# A nanobody against a Geoglobus HTH arsR-type domain-containing protein

Target, the HTH arsR-type domain-containing protein from Geoglobus: MISPQELMVISQFESKELEIFKGILKTISKRGVPEILFCLKRGEKKFSQIMFETRLNPGVLGRHLKELKSLNMVDKEGDYYFLTDVGIGAIEILEDLKRLAALIEN

Starting nanobody, numbered sequentially along the chain: QVQLQESGGGLVQAGGSLRLSCAASGSTVSKHPMTWYRQAPGKQREWVATMYGSGRTSYASSVEGRFTLSRDNAKNTVYLQMNSLKPEDTAVYYCNLLPGGRRYWGQGTQVTVSS

Here is the predicted structure of the unmutated complex.
């Protein structure tokens, strides 16, 4: 039997975790964002390299990179952007979603 | 200041194995992603594998299942174990630990796989 105190602690963590979860899903589902993440999976890159590989215009790319940095999925040092541990975790989610999509299609 | 030293390259026959080392000084290997690249003559540099601070790893599809990253934090060194080597793996291998902003093309370590 779960006590009222245990239910409160569990609910608090679940609510906080759900908000983080929802933020991650919202961001990685945006058009262009998966492309940026997969681009950076292949190593750190400059803004111009990401723009070239993703074919995103600079305004869209800039806004996406800012959002990814705010979620700690991407970071920047000098001129180079790179995936963080959170970022590579987001890639793993996307890879699983690709597999699920393939199953749904067939 | 941060320095990286690649070593462990050499000549090996197809099907053989090599272990490359990337030793760092001036920075901690677990603080930033450490990435291996390779470049064959006349080709663009190719991403090979990355070890993240958490110890998570990611590999290019061409090497997945054959190459394995590991890390020795006490020696501040990341290793790339290369098994089942193919002639296509022939290249100069470079490591990059630092987000120092500057890409510096050092000499790397040569891997040559003969048939």
């Amino acid at each position: 039997m779960i006590s009222p105190q245990e239910l409160m602690v569990i609910s608090q963590f679940e609510s906080k975790e759900l908000e983080i979860f929802k933020g991650i899903l919202k961001t990685i589902s945006k058009r262009g964002v998966p492309e940026i993440l997969f681009c950076l999976k292949r190593g750190e890159k400059k803004f111009s390299q990401i723009m070239f590989e993703t074919r995103l215009n600079p305004g869209v790319l800039g806004r996406h990179l800012k959002e990814l940095k705010s979620l700690n999925m991407v970071d920047k040092e000098g001129d180079y952007y790179f995936l963080t541990d959170v970022g590579i975790g987001a890639i793993e989610i996307l890879e699983d979603l690709k597999r699920l999509a393939a199953l749904i299609e067939n | 200041q941060v320095q990286l030293q690649e070593s462990g390259g050499g000549l090996v026959q197809a099907g053989g194995s090599l272990r490359l080392s990337c030793a760092a000084s001036g920075s901690t290997v677990s603080k930033h992603p450490m990435t291996w690249y390779r470049q064959a003559p006349g080709k663009q540099r190719e991403w090979v594998a990355t070890m993240y601070g958490s110890g998570r790893t990611s590999y290019a599809s061409s090497v997945e299942g054959r190459f394995t990253l590991s890390r020795d934090n006490a020696k501040n060194t990341v290793y790339l174990q290369m098994n089942s080597l193919k002639p296509e793996d022939t290249a100069v291998y470079y490591c990059n630990l630092l987000p120092g902003g500057r890409r510096y093309w050092g000499q790397g370590t040569q891997v040559t796989v003969s048939s």

All structures and binding outcomes described here were computed rather than measured.

## P33W + S54R + R56W

One would expect the P33W + S54R + R56W variant to bind far more weakly than the starting nanobody, the initial working design. In CDR1, Pro33 had rested on target Phe82. In CDR2, Ser54 had hydrogen-bonded to target Asp85, while Arg56 lay against target Ile88 and formed a salt bridge with Glu92. The variant could not be placed reliably, perhaps because its larger side chains crowded these sites.

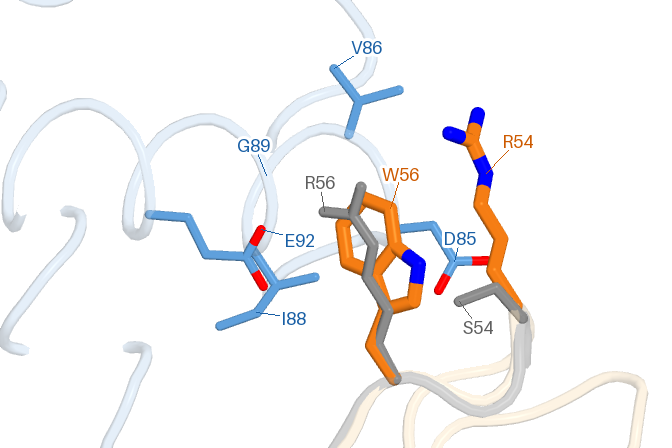
R56W and S54R overlaid on the earlier pose near target Asp85, Ile88 and Glu92, with old side chains gray, new ones orange and target residues blue. Here and below, any dashes link polar atoms that lie close in one sampled model; the text follows the consensus of the predictions, so the two can differ.

## R56K + G101F + R103K

Once R56K + G101F + R103K was introduced, the predicted grip was looser than the working design's. In CDR3, Gly101 had only grazed the target, but Arg103 had paired with target Glu44 and leaned on Tyr80. No dependable pose emerged. Lysine preserves charge but lacks arginine's flat, hydrogen-bonding guanidinium group, which may have mattered, as may the added phenylalanine.

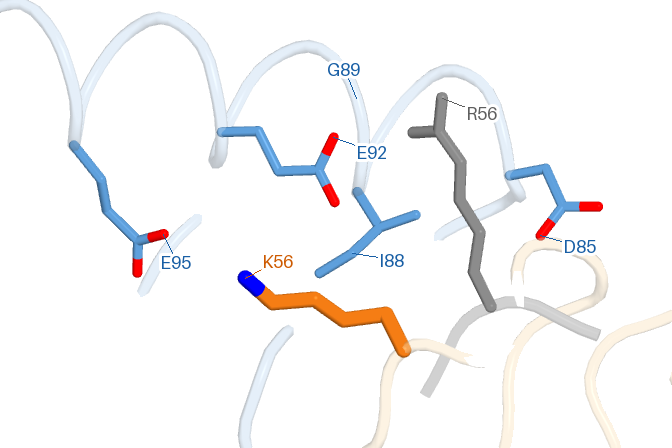
R56K beside target Ile88 and Glu92.

## Y52E + S58T + P99N

Set against the working design, Y52E + S58T + P99N was predicted to bind much more weakly. Binder Ser58 and Pro99 had been peripheral, whereas Tyr52 in CDR2 covered target Leu83 and Ile88. The new pose was uncertain, but a carboxylate would plausibly be a poor partner for that hydrophobic patch beside target Asp85.

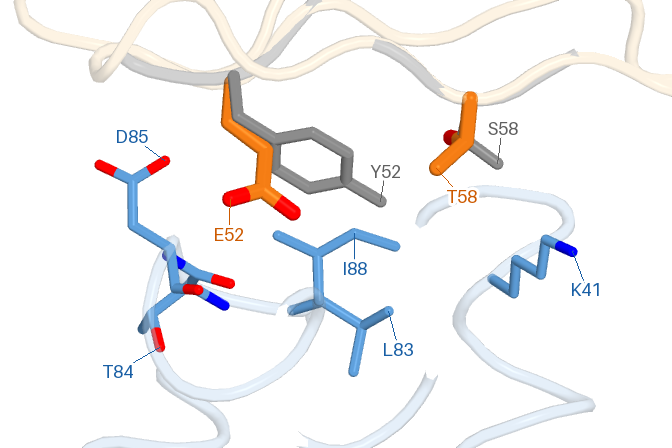
Y52E and S58T overlaid on the earlier pose near target Lys41, Leu83 and Ile88.

## P33A + Y52H + R103K

Under P33A + Y52H + R103K, predicted binding was far worse. The edits altered the binder residues touching target Phe82, Leu83, Ile88, Glu44 and Tyr80, and the complex was left unresolved. Histidine offers a smaller, more polar ring than tyrosine, though its effect could not be separated from the others.

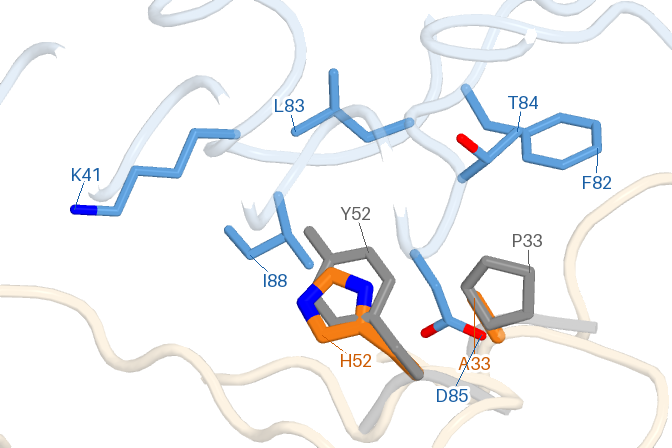
Y52H and P33A overlaid on the earlier pose near target Phe82, Leu83 and Ile88.

## T35R + S54I + R56F

The T35R + S54I + R56F variant was expected to bind much less tightly than the working design. Binder Thr35 had only brushed target Glu44, and no trustworthy pose showed whether arginine could pair with it. Isoleucine and phenylalanine removed the polar groups that had engaged target Asp85 and Glu92, apparently without adequate compensation.

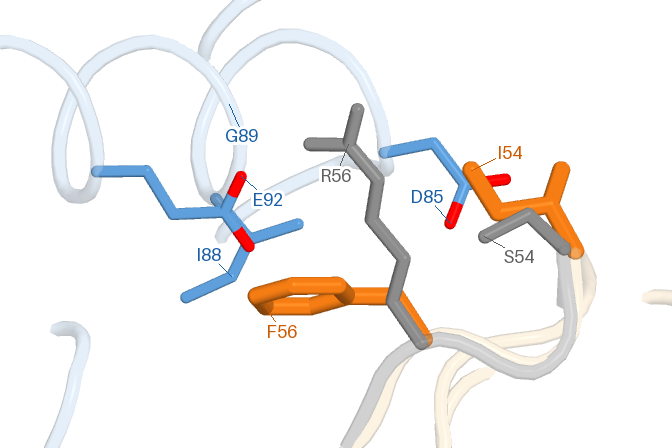
R56F and S54I overlaid on the earlier pose near target Asp85, Ile88 and Glu92.

## R56V + L98Y + G101R

With R56V + L98Y + G101R in place, the modelled grip was far tighter, and this became the working design. In CDR3, Leu98 had made no lasting contact. Tyr98 hydrogen-bonded to target Asp75 and lay against Asp75, Phe82 and Thr84, its ring and hydroxyl suiting a mixed polar and nonpolar surface. Binder Val56 kept the contact with target Ile88 without the Glu92 salt bridge, which was evidently dispensable here. Binder Arg101 merely skimmed target Asp75.

The pose also shifted. Binder Tyr37 settled against target Glu44, Tyr52 reached target Thr84, and the Gly53 backbone hydrogen-bonded to target Asp85. Tyr98 was the most visible gain, but no edit was tested alone.

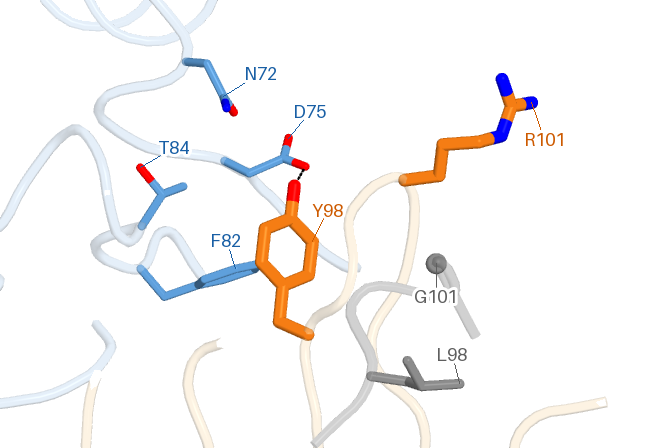
L98Y and G101R near target Asp75, Phe82 and Thr84, with the old binder overlaid on the new pose.

## Y52V + Y98F + R102Y

Compared with the new working design, Y52V + Y98F + R102Y was computed to bind far more weakly and gave no reliable pose. Binder Arg102 had scarcely met target Glu77. The likelier costs were the ring of Tyr52, which spanned target Leu83, Thr84 and Ile88, and the Tyr98 hydroxyl, which phenylalanine could not offer to target Asp75.

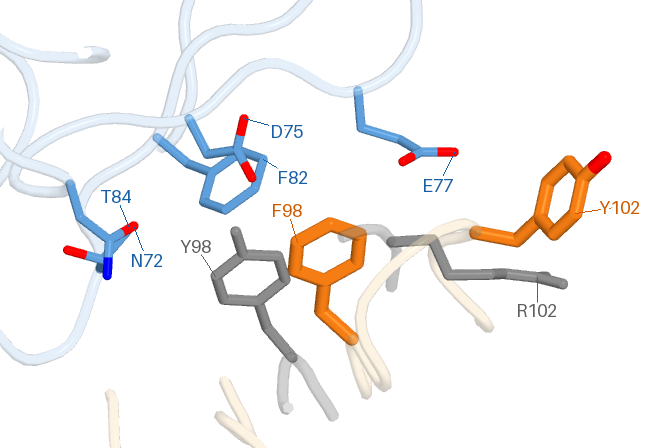
Y98F and R102Y near target Asp75, Glu77 and Phe82.

## S54Y + V56G + Y98W

Under S54Y + V56G + Y98W, modelled binding was much worse, and the binder's position was uncertain. Its Ser54 had by now become marginal to the interface. Glycine left no side chain to meet target Ile88, and tryptophan may have fitted poorly where tyrosine had lain among target Asp75, Phe82 and Thr84.

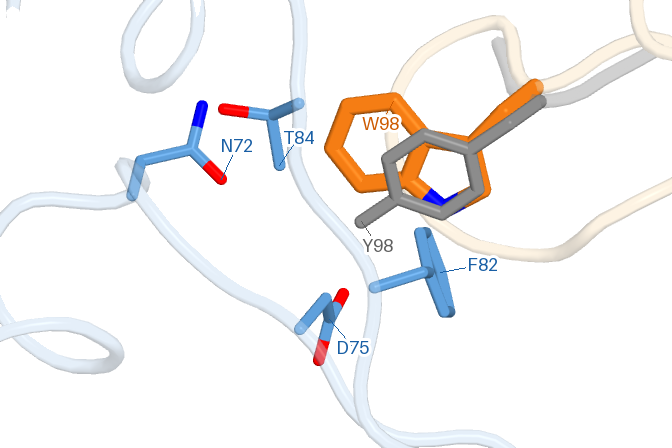
Y98W beside target Asp75, Phe82 and Thr84.

## Y52E + S58T + R101G

One would expect Y52E + S58T + R101G to bind far more weakly than the working design. Binder Arg101 had contributed little direct contact, but Ser58 had been hydrogen-bonding to the backbone of target Lys41. No convincing complex formed. As before, charge in place of the Tyr52 ring was a plausible cause, although S58T accompanied it both times.

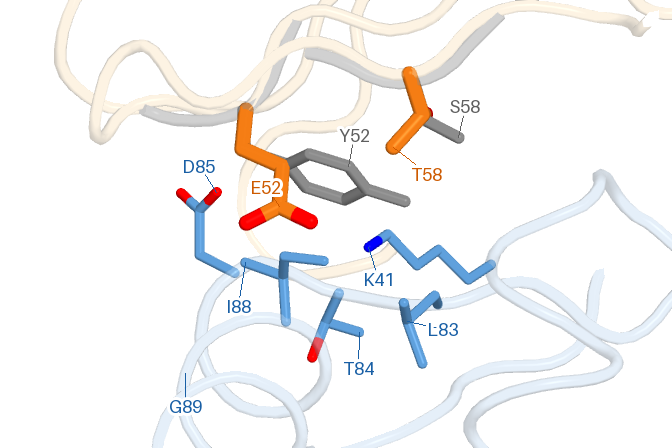
Y52E and S58T overlaid on the earlier pose near target Lys41, Leu83, Thr84 and Ile88.

## P33I + Y98E + R103S

Once P33I + Y98E + R103S was made, the predicted grip loosened greatly. In the working design, Pro33 rested on target Asp85, while Arg103 formed salt bridges with target Glu44 and Glu77 and lay against Phe82. The variant found no settled pose. Removing that positive charge and adding a negative one near target Asp75 probably made CDR3 a poor match for this acidic surface.

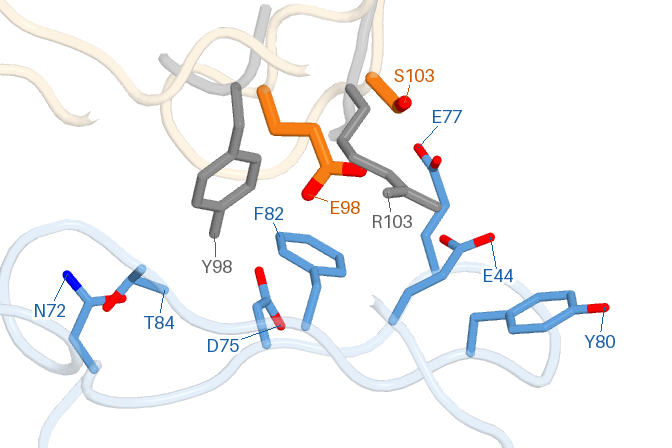
Y98E and R103S overlaid on the earlier pose near target Glu44, Asp75, Glu77 and Phe82.

## Y52F + G53Q + S58Y

Beside the working design, Y52F + G53Q + S58Y was a far weaker predicted binder. Its Phe52 still covered target Leu83, Thr84 and Ile88, and Gln53 kept the backbone hydrogen bond to target Asp85. Binder Tyr58, however, exchanged serine's hydrogen bond for packing against target Lys41 and Ile88, while Val56 lost touch with Ile88. The larger ring may have displaced a better-fitting arrangement.

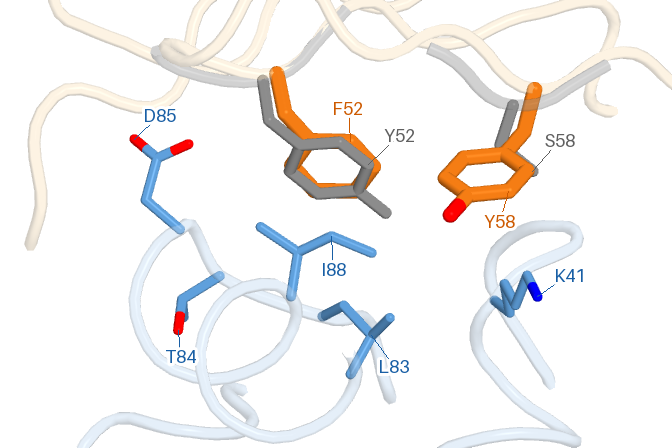
Y52F and S58Y near target Lys41, Leu83 and Ile88.

## P33A + M34V + G53S

Under P33A + M34V + G53S, predicted binding was better, and the variant became the working design. Where binder Pro33 had simply rested on target Asp85, Ala33 made a backbone hydrogen bond to it, as proline, lacking an amide hydrogen, cannot. Binder Ser53 kept glycine's backbone bond to Asp85 and added another through its hydroxyl. Position 34 made no lasting target contact before or after. Fuller hydrogen bonding to the carboxylate was the probable benefit, although the edits were not separated.

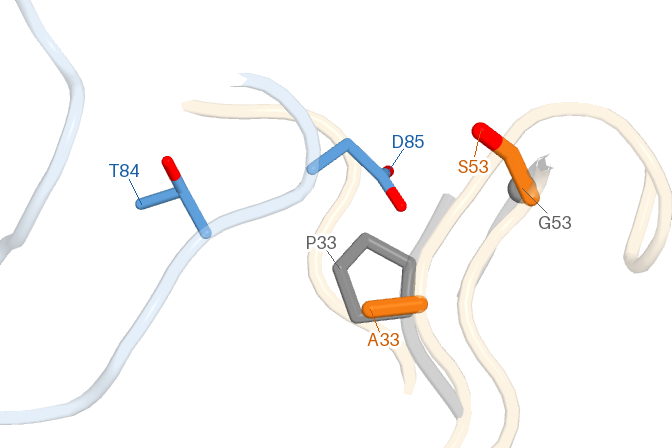
G53S and P33A beside target Thr84 and Asp85.

## Y52F + S58F + R103L

The Y52F + S58F + R103L variant was expected to bind far less tightly than this working design, and could not be positioned with confidence. Phenylalanine at binder position 52 had preserved packing earlier. Suspicion therefore fell more on losing the Ser58 hydroxyl beside target Lys41 and the Arg103 charge between target Glu44 and Glu77.

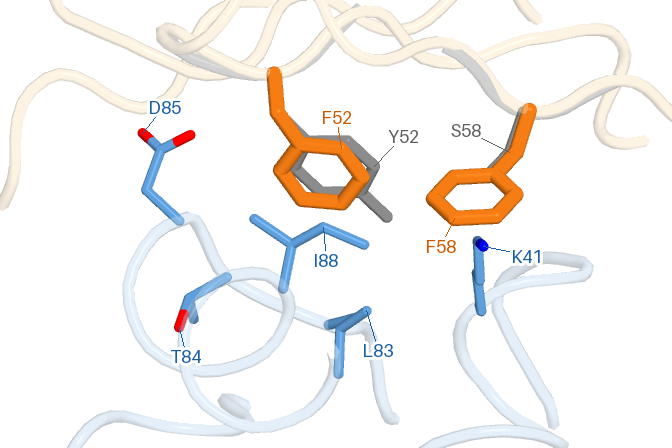
Y52F and S58F overlaid on the earlier pose near target Lys41, Leu83 and Ile88.

## S53A + S54N + S58R

With S53A + S54N + S58R, the computed grip was much looser than the working design's. Binder Asn54 gained a hydrogen bond to target Glu92, but Ala53 held target Asp85 through its backbone alone. Binder Arg58 gave up serine's bond to target Lys41 and brought a like charge close to it. These costs apparently outweighed the gain.

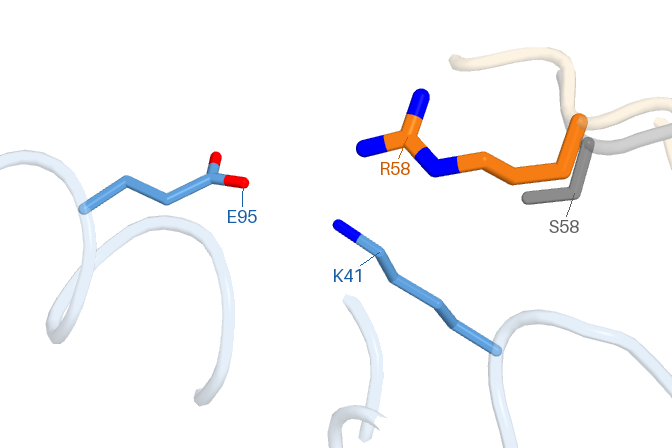
S58R near target Lys41 and Glu95.

## S53P + Y98E + R103H

Relative to the working design, S53P + Y98E + R103H was predicted to bind far more weakly, with no credible pose. Proline could not donate Ser53's hydrogen bonds to target Asp85, and glutamate risked repulsion from target Asp75. Histidine, short and mostly neutral, was unlikely to replace Arg103 between the target's glutamates.

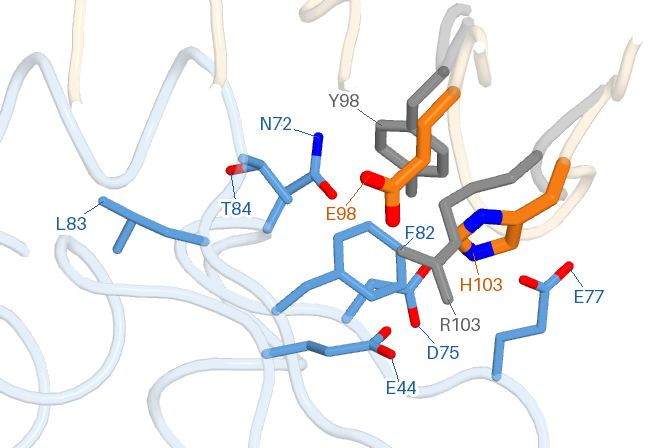
Y98E and R103H overlaid on the earlier pose near target Glu44, Asp75 and Glu77.

## A33L + S54A + R101G

Under A33L + S54A + R101G, predicted binding was worse. Binder Leu33 lay against target Thr84 and Asp85 but lacked alanine's backbone hydrogen bond, and Tyr98 lost contact with Thr84. Binder positions 54 and 101 gave up only glancing contacts, suggesting that leucine's bulk was the main disturbance.

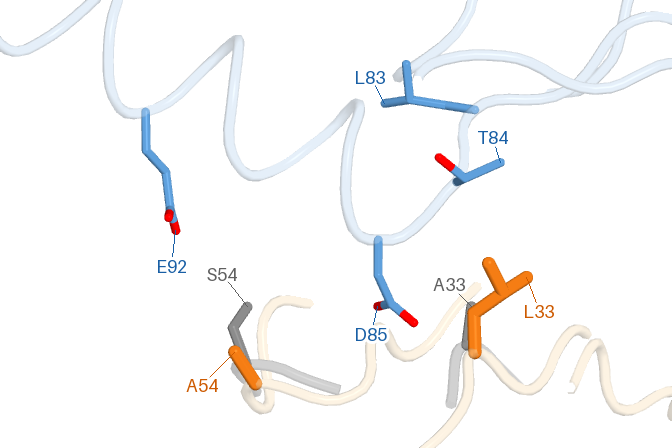
A33L and S54A near target Thr84, Asp85 and Glu92.

## The final design

The best design carried R56V + L98Y + G101R and P33A + M34V + G53S. It had a confidently modelled interface and was predicted to bind far better than the start.

Final sequence: QVQLQESGGGLVQAGGSLRLSCAASGSTVSKHAVTWYRQAPGKQREWVATMYSSGVTSYASSVEGRFTLSRDNAKNTVYLQMNSLKPEDTAVYYCNLYPGRRRYWGQGTQVTVSS

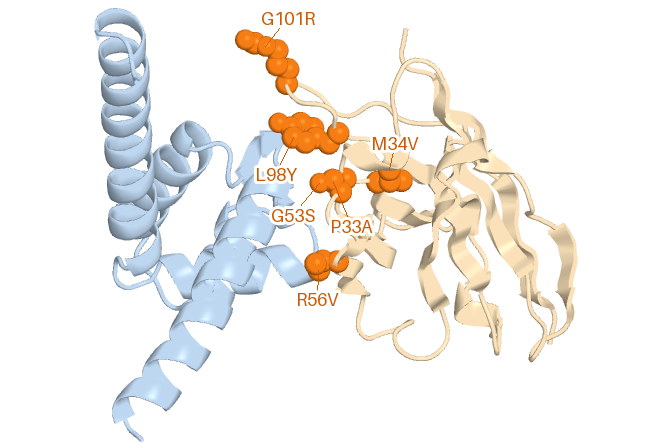
The whole final complex, with the target pale blue, the binder pale orange and side chains that differ from the start as orange spheres.

## What the target asks of a binder

The predictions favored aromatic cover for the target's exposed nonpolar patches. Binder Tyr52 lay across target Leu83, Thr84 and Ile88, helped at Ile88 by Val56, while Tyr98 covered target Phe82 and hydrogen-bonded to Asp75.

Acidic target residues were best met by hydrogen-bond donors and positive charge. The binder's Ala33 backbone and Ser53 served target Asp85, and Arg103 bridged target Glu44 and Glu77. In the binder framework, Tyr37 and Arg45 also engaged target Glu44, and Trp47 rested on target Arg42 and Gly43. A small hydroxyl side chain, Ser58, suited the backbone of target Lys41. Contact with target Glu92 was unnecessary.

Because edits always came in groups, the warnings are inferences. The predictions argued against glutamate at binder positions 52 and 98, bulk at 33 and 58, positive charge beside target Lys41, and giving up Arg103 or the hydroxyls of Ser53 and Tyr98.